The target is a GrxA family glutaredoxin, with the sequence: MKVVIYGKDQCVFCKRAKQLVEERDVDNEYIDIIETGLGKEGLEKIVGGPVTSVPQIFVDDVHVGGYTDLVSYLNKPNKPEVEE

The starting antibody Fv was: VH: EVQLVESGGGLVQPGGSLRLSCAASGFTFSDYDMNWVRQAPGKGLEWVGEILKGGYGVTTHYAESVKGRFTISRDDSKNSLYLQMNSLKTEDTAVYYCARIDGWDDFEPNGRNGLDPWGQGTTVTVSS VL: DIVMTQTPLSLSVTPGQPASISCKSSQSLQLGSDYAVLNWVLQKPGQSPQRLIYEASNRFSGVPDRFSGSGSGTDFTLKISRVEAEDVGVYYCMQYLFGATFGQGTKLEIK

Predicted complex (target, then binder):
Amino acid sequence: MKVVIYGKDQCVFCKRAKQLVEERDVDNEYIDIIETGLGKEGLEKIVGGPVTSVPQIFVDDVHVGGYTDLVSYLNKPNKPEVEE
Amino acid sequence: EVQLVESGGGLVQPGGSLRLSCAASGFTFSDYDMNWVRQAPGKGLEWVGEILKGGYGVTTHYAESVKGRFTISRDDSKNSLYLQMNSLKTEDTAVYYCARIDGWDDFEPNGRNGLDPWGQGTTVTVSS
Amino acid sequence: DIVMTQTPLSLSVTPGQPASISCKSSQSLQLGSDYAVLNWVLQKPGQSPQRLIYEASNRFSGVPDRFSGSGSGTDFTLKISRVEAEDVGVYYCMQYLFGATFGQGTKLEIK
């Protein structure tokens, strides 16, 4: 399982998401959408739709949503496939 | 305009239960994280816990002093925040405030910072 | 849990003199290099708490310019350049990076 977090510096939930995946010892990557030049528009292309907030989070290349969605995903006791 | 009004406080014996409510008006309640903060008589402010806005699944965090005994919930359709308090102890005696984190937009330069507004509080007394 | 520690816990000041309150967090409150998720809150006698400073150094609208905040990382300071009678109350530092937690409070009184 690999978690990819798209975020930015001025973002409390981006930092919470990053800490969560590190505490859970999950393989992860953090992508800063400002530093990379992606911006909101680049992130919308990656997500495939409108984006109003960060973070935007992918688990094994499947978009799960934001921070609260990641918490829900990681707290599920036994989910062998992720297709959301 | 923006208001938070707590209710449900009262006198309860140790080991008892009580449910507090917080009615919100003048803002889009579902867009905000909400918090409970308490203040024992003559003491400082103590954070009780938070419940985050939106999404599937409810995300809550609690102060260690109340974890396992208190449960925060929200009903966005009624613009209401709740605190269920079980296994109450005398040290839970306090004025309980609900507070909104002042709004933020993740793509705006200025985030929102801190708890505003605060309600006027509701008093819980745990005594035999 | 992030622990917030304030010093002093009580402060008695002659009107017109400066005051300084220190707040230390058990973990860094930085978001990147430029932002700290640290607020200052004032509770005047008999009132609900009110906001004062956000992001360590920014005054909320309506807060007099004699109030200033500074600091980063784990160490923060609130200063009042010239204390006035209306400044009496209890000052709290507060973080909301991981939950929302308060310092113990600093009671400011006029001598």
């Amino acid at each position: 399982m690999k978690v990819v977090i798209y975020g930015k510096d001025q973002c409390v939930f981006c930092k919470r998401a990053k800490q969560l995946v590190e505490e859970r010892d999950v393989d992860n990557e953090y992508i800063d959408i400002i530093e990379t030049g992606l911006g909101k528009e680049g992130l919308e292309k990656i997500v495939g739709g409108p984006v109003t907030s960060v973070p935007q989070i992918f688990v094994d290349d499947v978009h799960v949503g934001g921070y609260t969605d990641l918490v829900s995903y990681l707290n599920k006791p036994n989910k062998p496939e992720v297709e959301e | 305009e923006v208001q938070l009004v707590e209710s449900g406080g009262g006198l309860v014996q140790p080991g008892g239960s009580l449910r507090l409510s917080c009615a919100a008006s003048g803002f889009t309640f579902s867009d905000y994280d909400m918090n409970w903060v308490r203040q024992a008589p003559g003491k400082g402010l103590e954070w009780v816990g938070e419940i985050l806005k939106g999404g599937y699944g409810v995300t809550t965090h609690y102060a260690e002093s109340v974890k396992g005994r208190f449960t925060i919930s929200r009903d966005d359709s009624k613009n209401s925040l709740y605190l269920q308090m079980n296994s109450l102890k005398t040290e839970d005696t306090a004025v309980y405030y609900c507070a909104r984190i002042d709004g933020w937009d993740d793509f705006e330069p200025n985030g929102r910072n801190g708890l505003d507004p605060w309600g006027q509080g509701t008093t819980v007394t745990v005594s035999s | 849990d992030i622990v917030m520690t304030q010093t002093p816990l009580s402060l008695s000041v002659t009107p017109g003199q400066p005051a300084s309150i220190s707040c230390k967090s058990s973990q860094s409150l930085q978001l990147g290099s430029d932002y700290a998720v640290l607020n200052w809150v004032l509770q005047k006698p008999g009132q609900s708490p009110q906001r004062l400073i956000y992001e360590a150094s920014n005054r909320f609208s309506g807060v007099p310019d004699r109030f200033s905040g500074s600091g980063s990382g784990t160490d923060f300071t609130l200063k009042i350049s010239r204390v006035e009678a209306e400044d009496v109350g209890v000052y709290y530092c507060m973080q909301y990076l991981f939950g929302a937690t308060f310092g113990q409070g600093t009671k400011l009184e006029i001598k």

All complex structures were predicted, and every effect on binding was computed from them rather than measured.

The first mutant carried light Leu97Gly (numbering is sequential along each chain, and residues not marked heavy or light are the target's). The leucine lay against Lys15 and hydrogen-bonded through its backbone to Arg16. The calculation strongly disfavored the edit and found no reliable pose. Glycine probably both removed a nonpolar contact and loosened the loop presenting that bond.

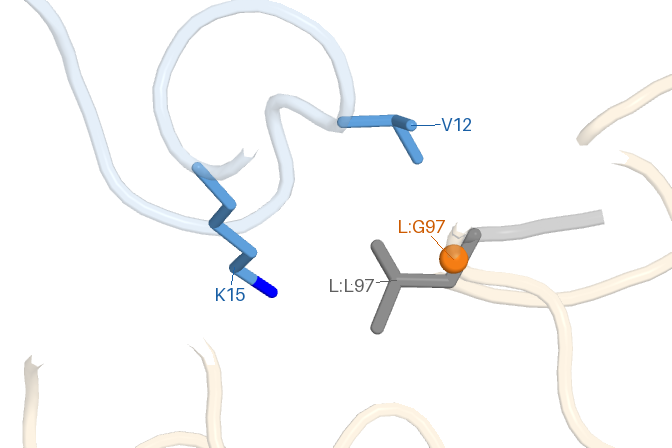
Light Leu97Gly beside Val12 and Lys15, with the old side chain in gray, the new residue in orange and target residues in blue. The close-ups each come from a single predicted structure, whose polar contacts are dashed; the text counts only contacts that most of the models share.

Heavy Thr59Asn/Glu108Arg was combined with light Leu97His/Phe98Leu. Heavy Thr59 touched Thr68, heavy Glu108 had no lasting partner, and the light pair covered Lys15, Arg16 and Gln19. This mutant was also sharply disfavored. Its placement was uncertain; reduced nonpolar cover from CDR-L3 may have contributed, but no edit could be singled out.

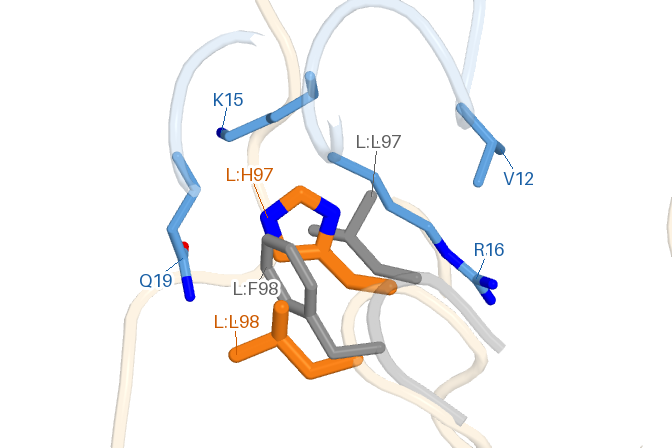
Light Leu97His/Phe98Leu, overlaid on the earlier pose, near Lys15, Arg16 and Gln19.

Heavy Gly55Leu added a side chain where CDR-H2 only grazed Thr68 and Asp69. The calculation favored it, and it became the incumbent. The leucine rested on Gly65 and Asp69, with a backbone hydrogen bond to the latter. Nearby, the backbone of heavy Lys53 bonded to Thr68, and heavy Thr59 to Ser72 and the Thr68 backbone. Filling the gap apparently seated the whole loop against this helix.

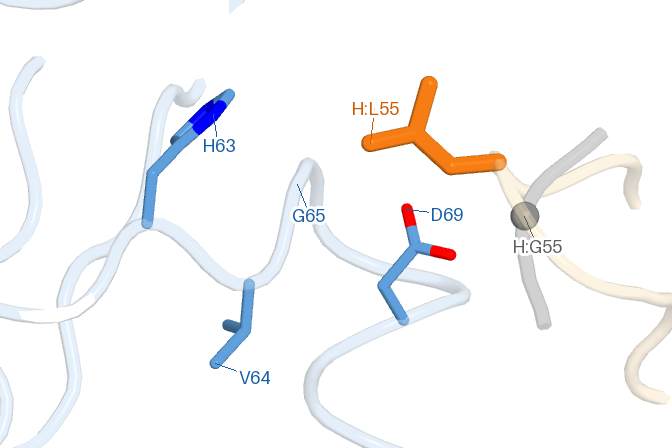
Heavy Gly55Leu near Gly65 and Asp69, with the old binder overlaid on the new pose.

Next came heavy Asp33Ile/Leu52Ile/Tyr56Leu with light Phe98Asn. Heavy Leu52 sat against Phe13, Tyr67 and Thr68, and light Phe98 against Arg16 and Gln19, while heavy Asp33 merely brushed Phe13 and heavy Tyr56 skimmed Val64 and Asp69. The set was strongly disfavored, and no dependable complex emerged. Reshaping one packing residue and making another polar are plausible causes.

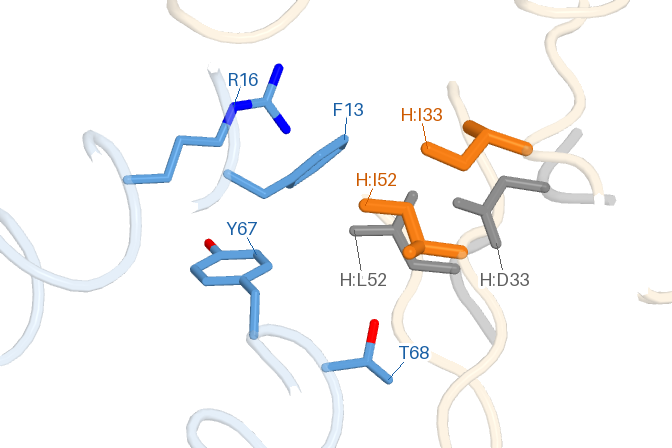
Heavy Asp33Ile/Leu52Ile with Phe13, Arg16, Tyr67 and Thr68.

Heavy Gly57Ser replaced a residue in faint contact with Thr68. It was disfavored relative to the incumbent. The serine hydrogen-bonded to Asp69 and CDR-H3 gained contacts with Val12 and Phe13, but heavy Leu55 no longer packed against Asp69, and heavy Lys53 and heavy Thr59 lost their bonds to Thr68. The gains seemingly did not repay the disturbance to CDR-H2.

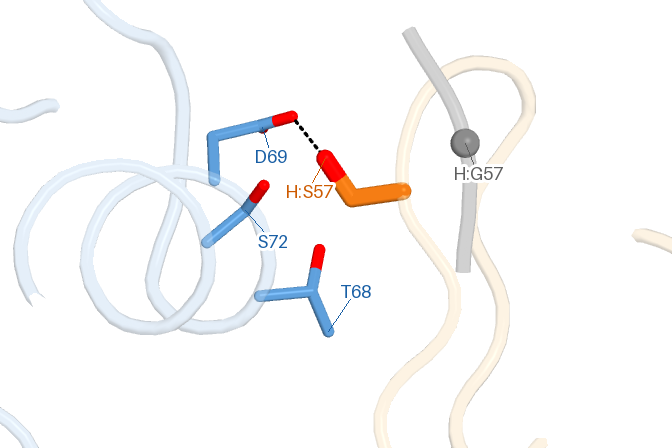
Heavy Gly57Ser beside Thr68, Asp69 and Ser72.

In CDR-H3, heavy Arg112Tyr exchanged an arginine that leaned on Phe13. The calculation disfavored this by a wide margin and could not settle on a pose. In these surroundings, a rigid ring may have fitted poorly where a flexible side chain had been.

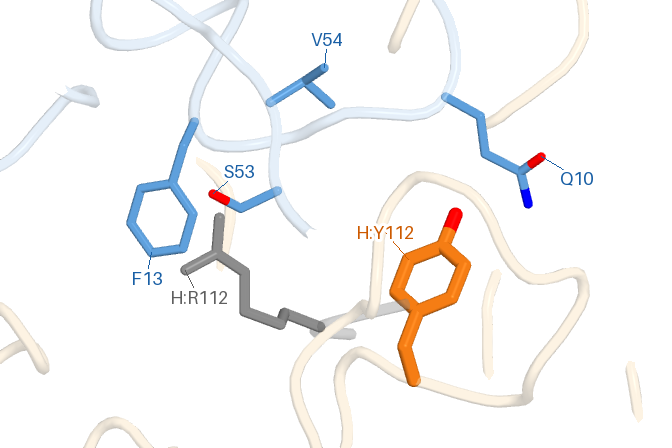
Heavy Arg112Tyr, overlaid on the earlier pose, near Gln10 and Phe13.

Light Tyr35Pro altered a CDR-L1 residue lying against Gln10. It was heavily disfavored, with no trustworthy placement. Proline lacks the aromatic surface and restricts the backbone, and either could have been responsible.

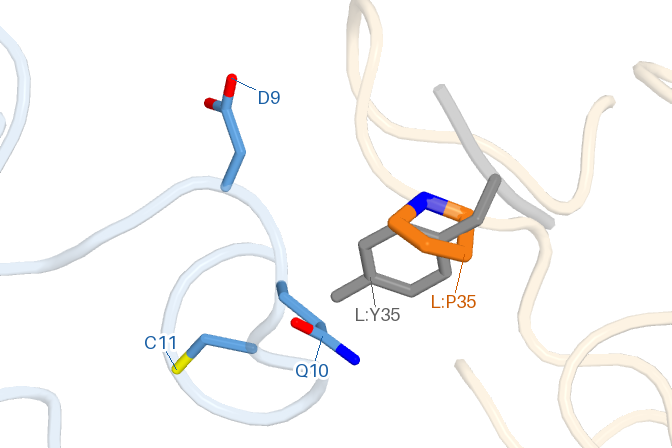
Light Tyr35Pro, overlaid on the earlier pose, near Asp9, Gln10 and Cys11.

Heavy Lys53Ile/Gly103Ile/Arg112Tyr was then paired with light Tyr35Gln. Heavy Lys53 had its backbone bond to Thr68, heavy Gly103 had no regular contact, heavy Arg112 touched Phe13, and light Tyr35 touched Gln10. The calculation strongly favored this mutant, and all four edits joined heavy Leu55 in the incumbent.

Heavy Ile103 and heavy Tyr112 both pressed on Val12, the tyrosine hydrogen-bonded to the Gln10 backbone, and light Gln35 bonded to Gln10 while still lying against it. Heavy Asp105 gained contact with Phe13. In exchange, heavy Ile53 only skimmed Thr68, heavy Leu52 left Phe13, light Val37 left Val12, and light Gln30 lost its bond to Lys15. Nonpolar cover for Val12 and polar partners for Gln10 probably outweighed these losses. Since heavy Arg112Tyr alone had been strongly disfavored, the credit belonged to the combination.

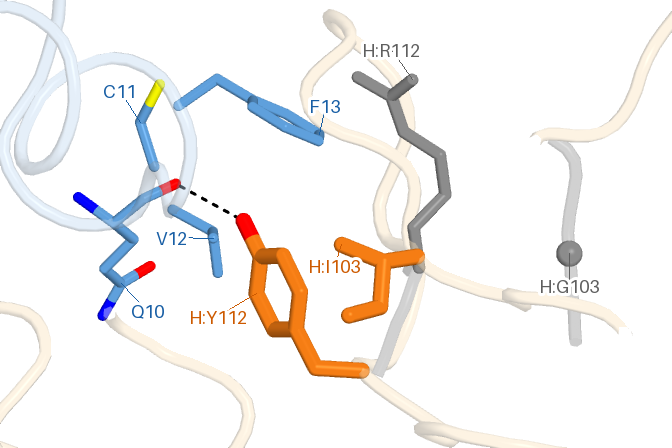
Heavy Gly103Ile/Arg112Tyr near Gln10, Val12 and Phe13, with the old binder overlaid on the new pose.

The following mutant bore heavy Tyr56Ser/Ile103Leu/Asp105Ile and light Gln35Ser. Heavy Tyr56 had a backbone bond to Asp69, heavy Ile103 touched Val12, and light Gln35 held Gln10. Heavy Asp105 nestled among Cys11, Val12, Phe13 and Val54, hydrogen-bonding to the backbones of the last three. The edits were strongly disfavored. Heavy Leu103 reached Val12 and Phe13, but both serines scarcely met their partners, heavy Tyr112 disengaged, and of the aspartate's bonds heavy Ile105 kept only the one to Val54. Fresh packing apparently could not replace the lost hydrogen bonds.

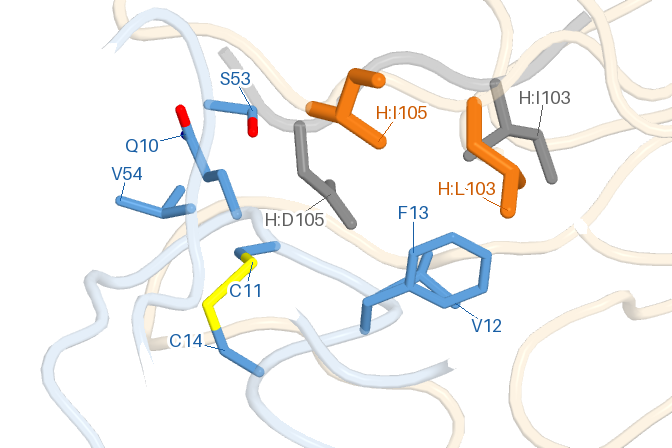
Heavy Ile103Leu/Asp105Ile among Cys11, Val12, Phe13 and Val54.

Heavy Asp33Asn/Leu55Gly/Tyr112Phe came with light Phe98Leu. The old heavy residues, in order, brushed Phe13, rested on Asp69, and engaged Gln10 and Val12; light Phe98 spanned Lys15, Arg16 and Gln19. Against the incumbent, the mutant was greatly disfavored. Heavy Asn33 still brushed Phe13, heavy Gly55 kept only its backbone bond, heavy Phe112 had no stable contact, and light Leu98 missed Lys15. The absent hydroxyl and the smaller side chains probably shared the cost.

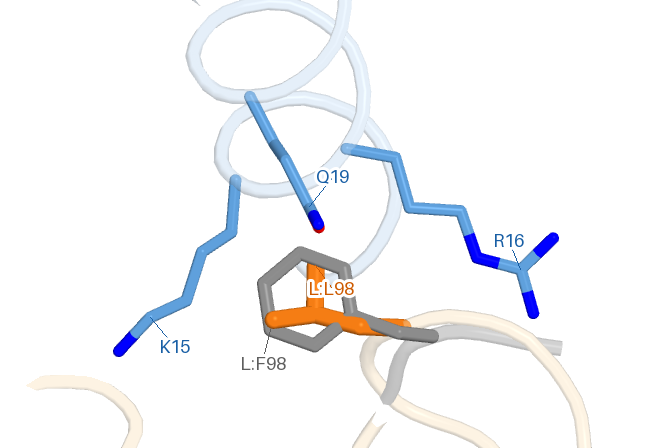
Light Phe98Leu with Lys15, Arg16 and Gln19.

Another mutant joined heavy Val58Thr/Phe107Gln to light Gln35Thr/Phe98Thr. Heavy Val58 hardly reached Thr68 and Ser72, whereas heavy Phe107 lay among Ile33, Lys40 and Val51 through Val54. The light residues met Gln10 and the Lys15, Arg16 and Gln19 patch, respectively. The calculation strongly disfavored the set and gave no credible pose. Replacing two well-packed rings with polar groups was the likeliest cause, though neither edit was tested alone.

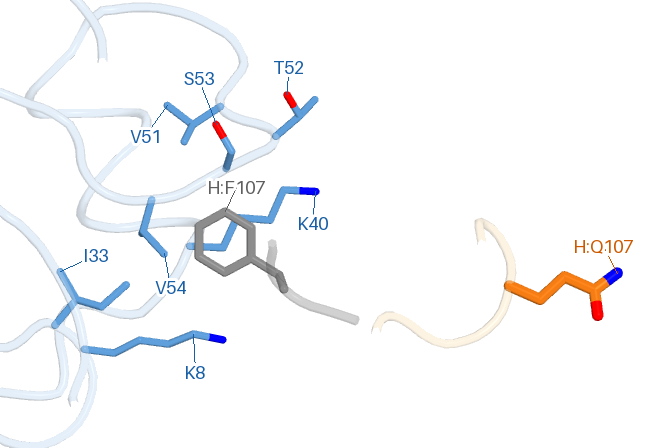
Heavy Phe107Gln, overlaid on the earlier pose, near Ile33, Lys40 and Val51 through Val54.

Heavy Ile101Val trimmed one carbon from a residue with no persistent target contact. The edit was strongly disfavored. The valine also stayed clear of the target, but heavy His61 left Tyr67, and heavy Asp105 lost its Val12 packing and its bond to the Phe13 backbone, while other contacts formed with Lys8, Val12 and Lys15. The isoleucine may have braced CDR-H3 from within.

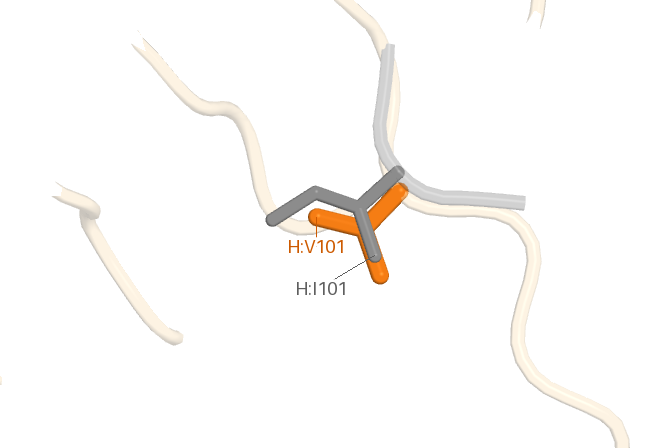
Heavy Ile101Val, with no target residue near enough to draw.

Heavy Asn113Gly changed another CDR-H3 residue lacking a regular target partner. The calculation disfavored it. The glycine found no partner either, and light Asp34 gained a hydrogen bond to Gln10, so the contacts did not explain the result.

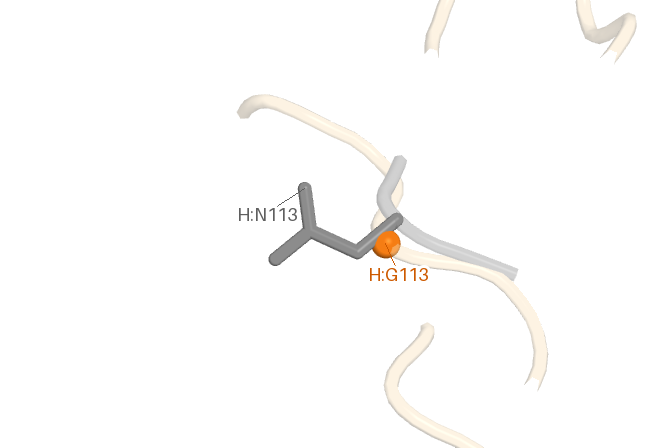
Heavy Asn113Gly, with no target residue within drawing range.

Heavy Asp105Ser shortened the side chain that bonded to the backbones of Val12 and Phe13. This single edit was disfavored by a large margin. Serine retained only the backbone-to-backbone bond with Val54, and heavy Tyr112 lost hold of Gln10 and Val12. A carboxylate suits the exposed amide groups at the start of a helix, and probably neither serine nor the earlier isoleucine could fill that role.

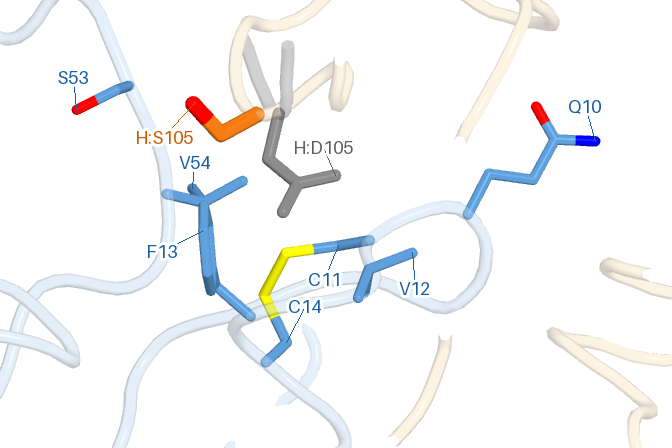
Heavy Asp105Ser beside Cys11, Val12, Phe13 and Val54.

Heavy Leu52His/Tyr56His/Asp105Phe was tried with light Leu97Phe. Heavy Leu52 touched Tyr67 and Thr68, heavy Tyr56 bonded to Asp69, heavy Asp105 held the backbone around Val12, and light Leu97 met Val12, Lys15 and Arg16. The calculation strongly disfavored the mutant, leaving its pose unresolved. Losing the carboxylate may have sufficed, although the other edits could have contributed.

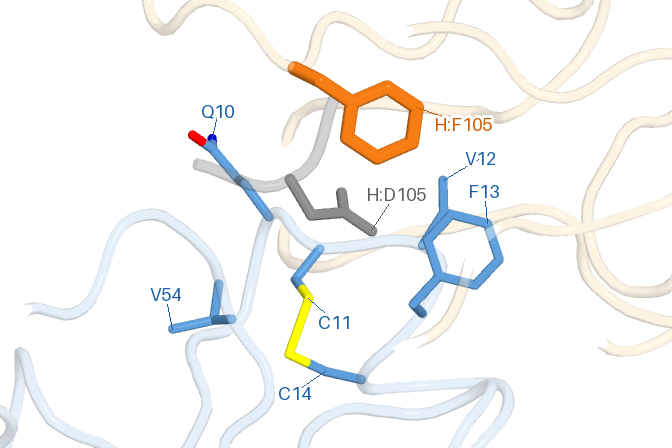
Heavy Asp105Phe, overlaid on the earlier pose, near Cys11, Val12, Phe13 and Val54.

The best design overall, strongly favored by the calculation over the start, carried heavy Lys53Ile/Gly55Leu/Gly103Ile/Arg112Tyr and light Tyr35Gln: VH: EVQLVESGGGLVQPGGSLRLSCAASGFTFSDYDMNWVRQAPGKGLEWVGEILIGLYGVTTHYAESVKGRFTISRDDSKNSLYLQMNSLKTEDTAVYYCARIDIWDDFEPNGYNGLDPWGQGTTVTVSS VL: DIVMTQTPLSLSVTPGQPASISCKSSQSLQLGSDQAVLNWVLQKPGQSPQRLIYEASNRFSGVPDRFSGSGSGTDFTLKISRVEAEDVGVYYCMQYLFGATFGQGTKLEIK

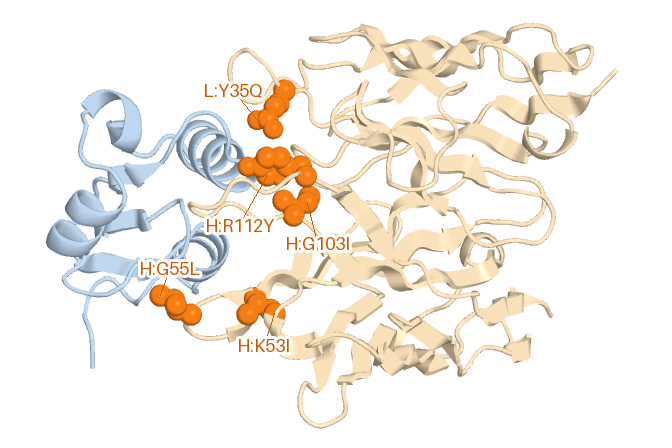
The final complex, with the target pale blue, the binder pale orange and side chains that differ from the start as orange spheres.

For this target, the predictions favored aspartate at heavy 105 against the backbone of Val12 and Phe13, and leucine at heavy 55 against Asp69. As a group, they favored isoleucine at heavy 103, tyrosine at heavy 112 and glutamine at light 35, covering Val12 and hydrogen-bonding to Gln10. The preferred interface also kept large nonpolar side chains at heavy 107, beside Ile33 and Val51, and at light 97 and 98, over Lys15 and Arg16, along with a never-edited salt bridge from heavy Glu50 to Arg16. The predictions argued against shrinking light Leu97, heavy Ile101 or heavy Asn113, against serine at heavy 57 or proline at light 35, and against introducing heavy Tyr112 on its own.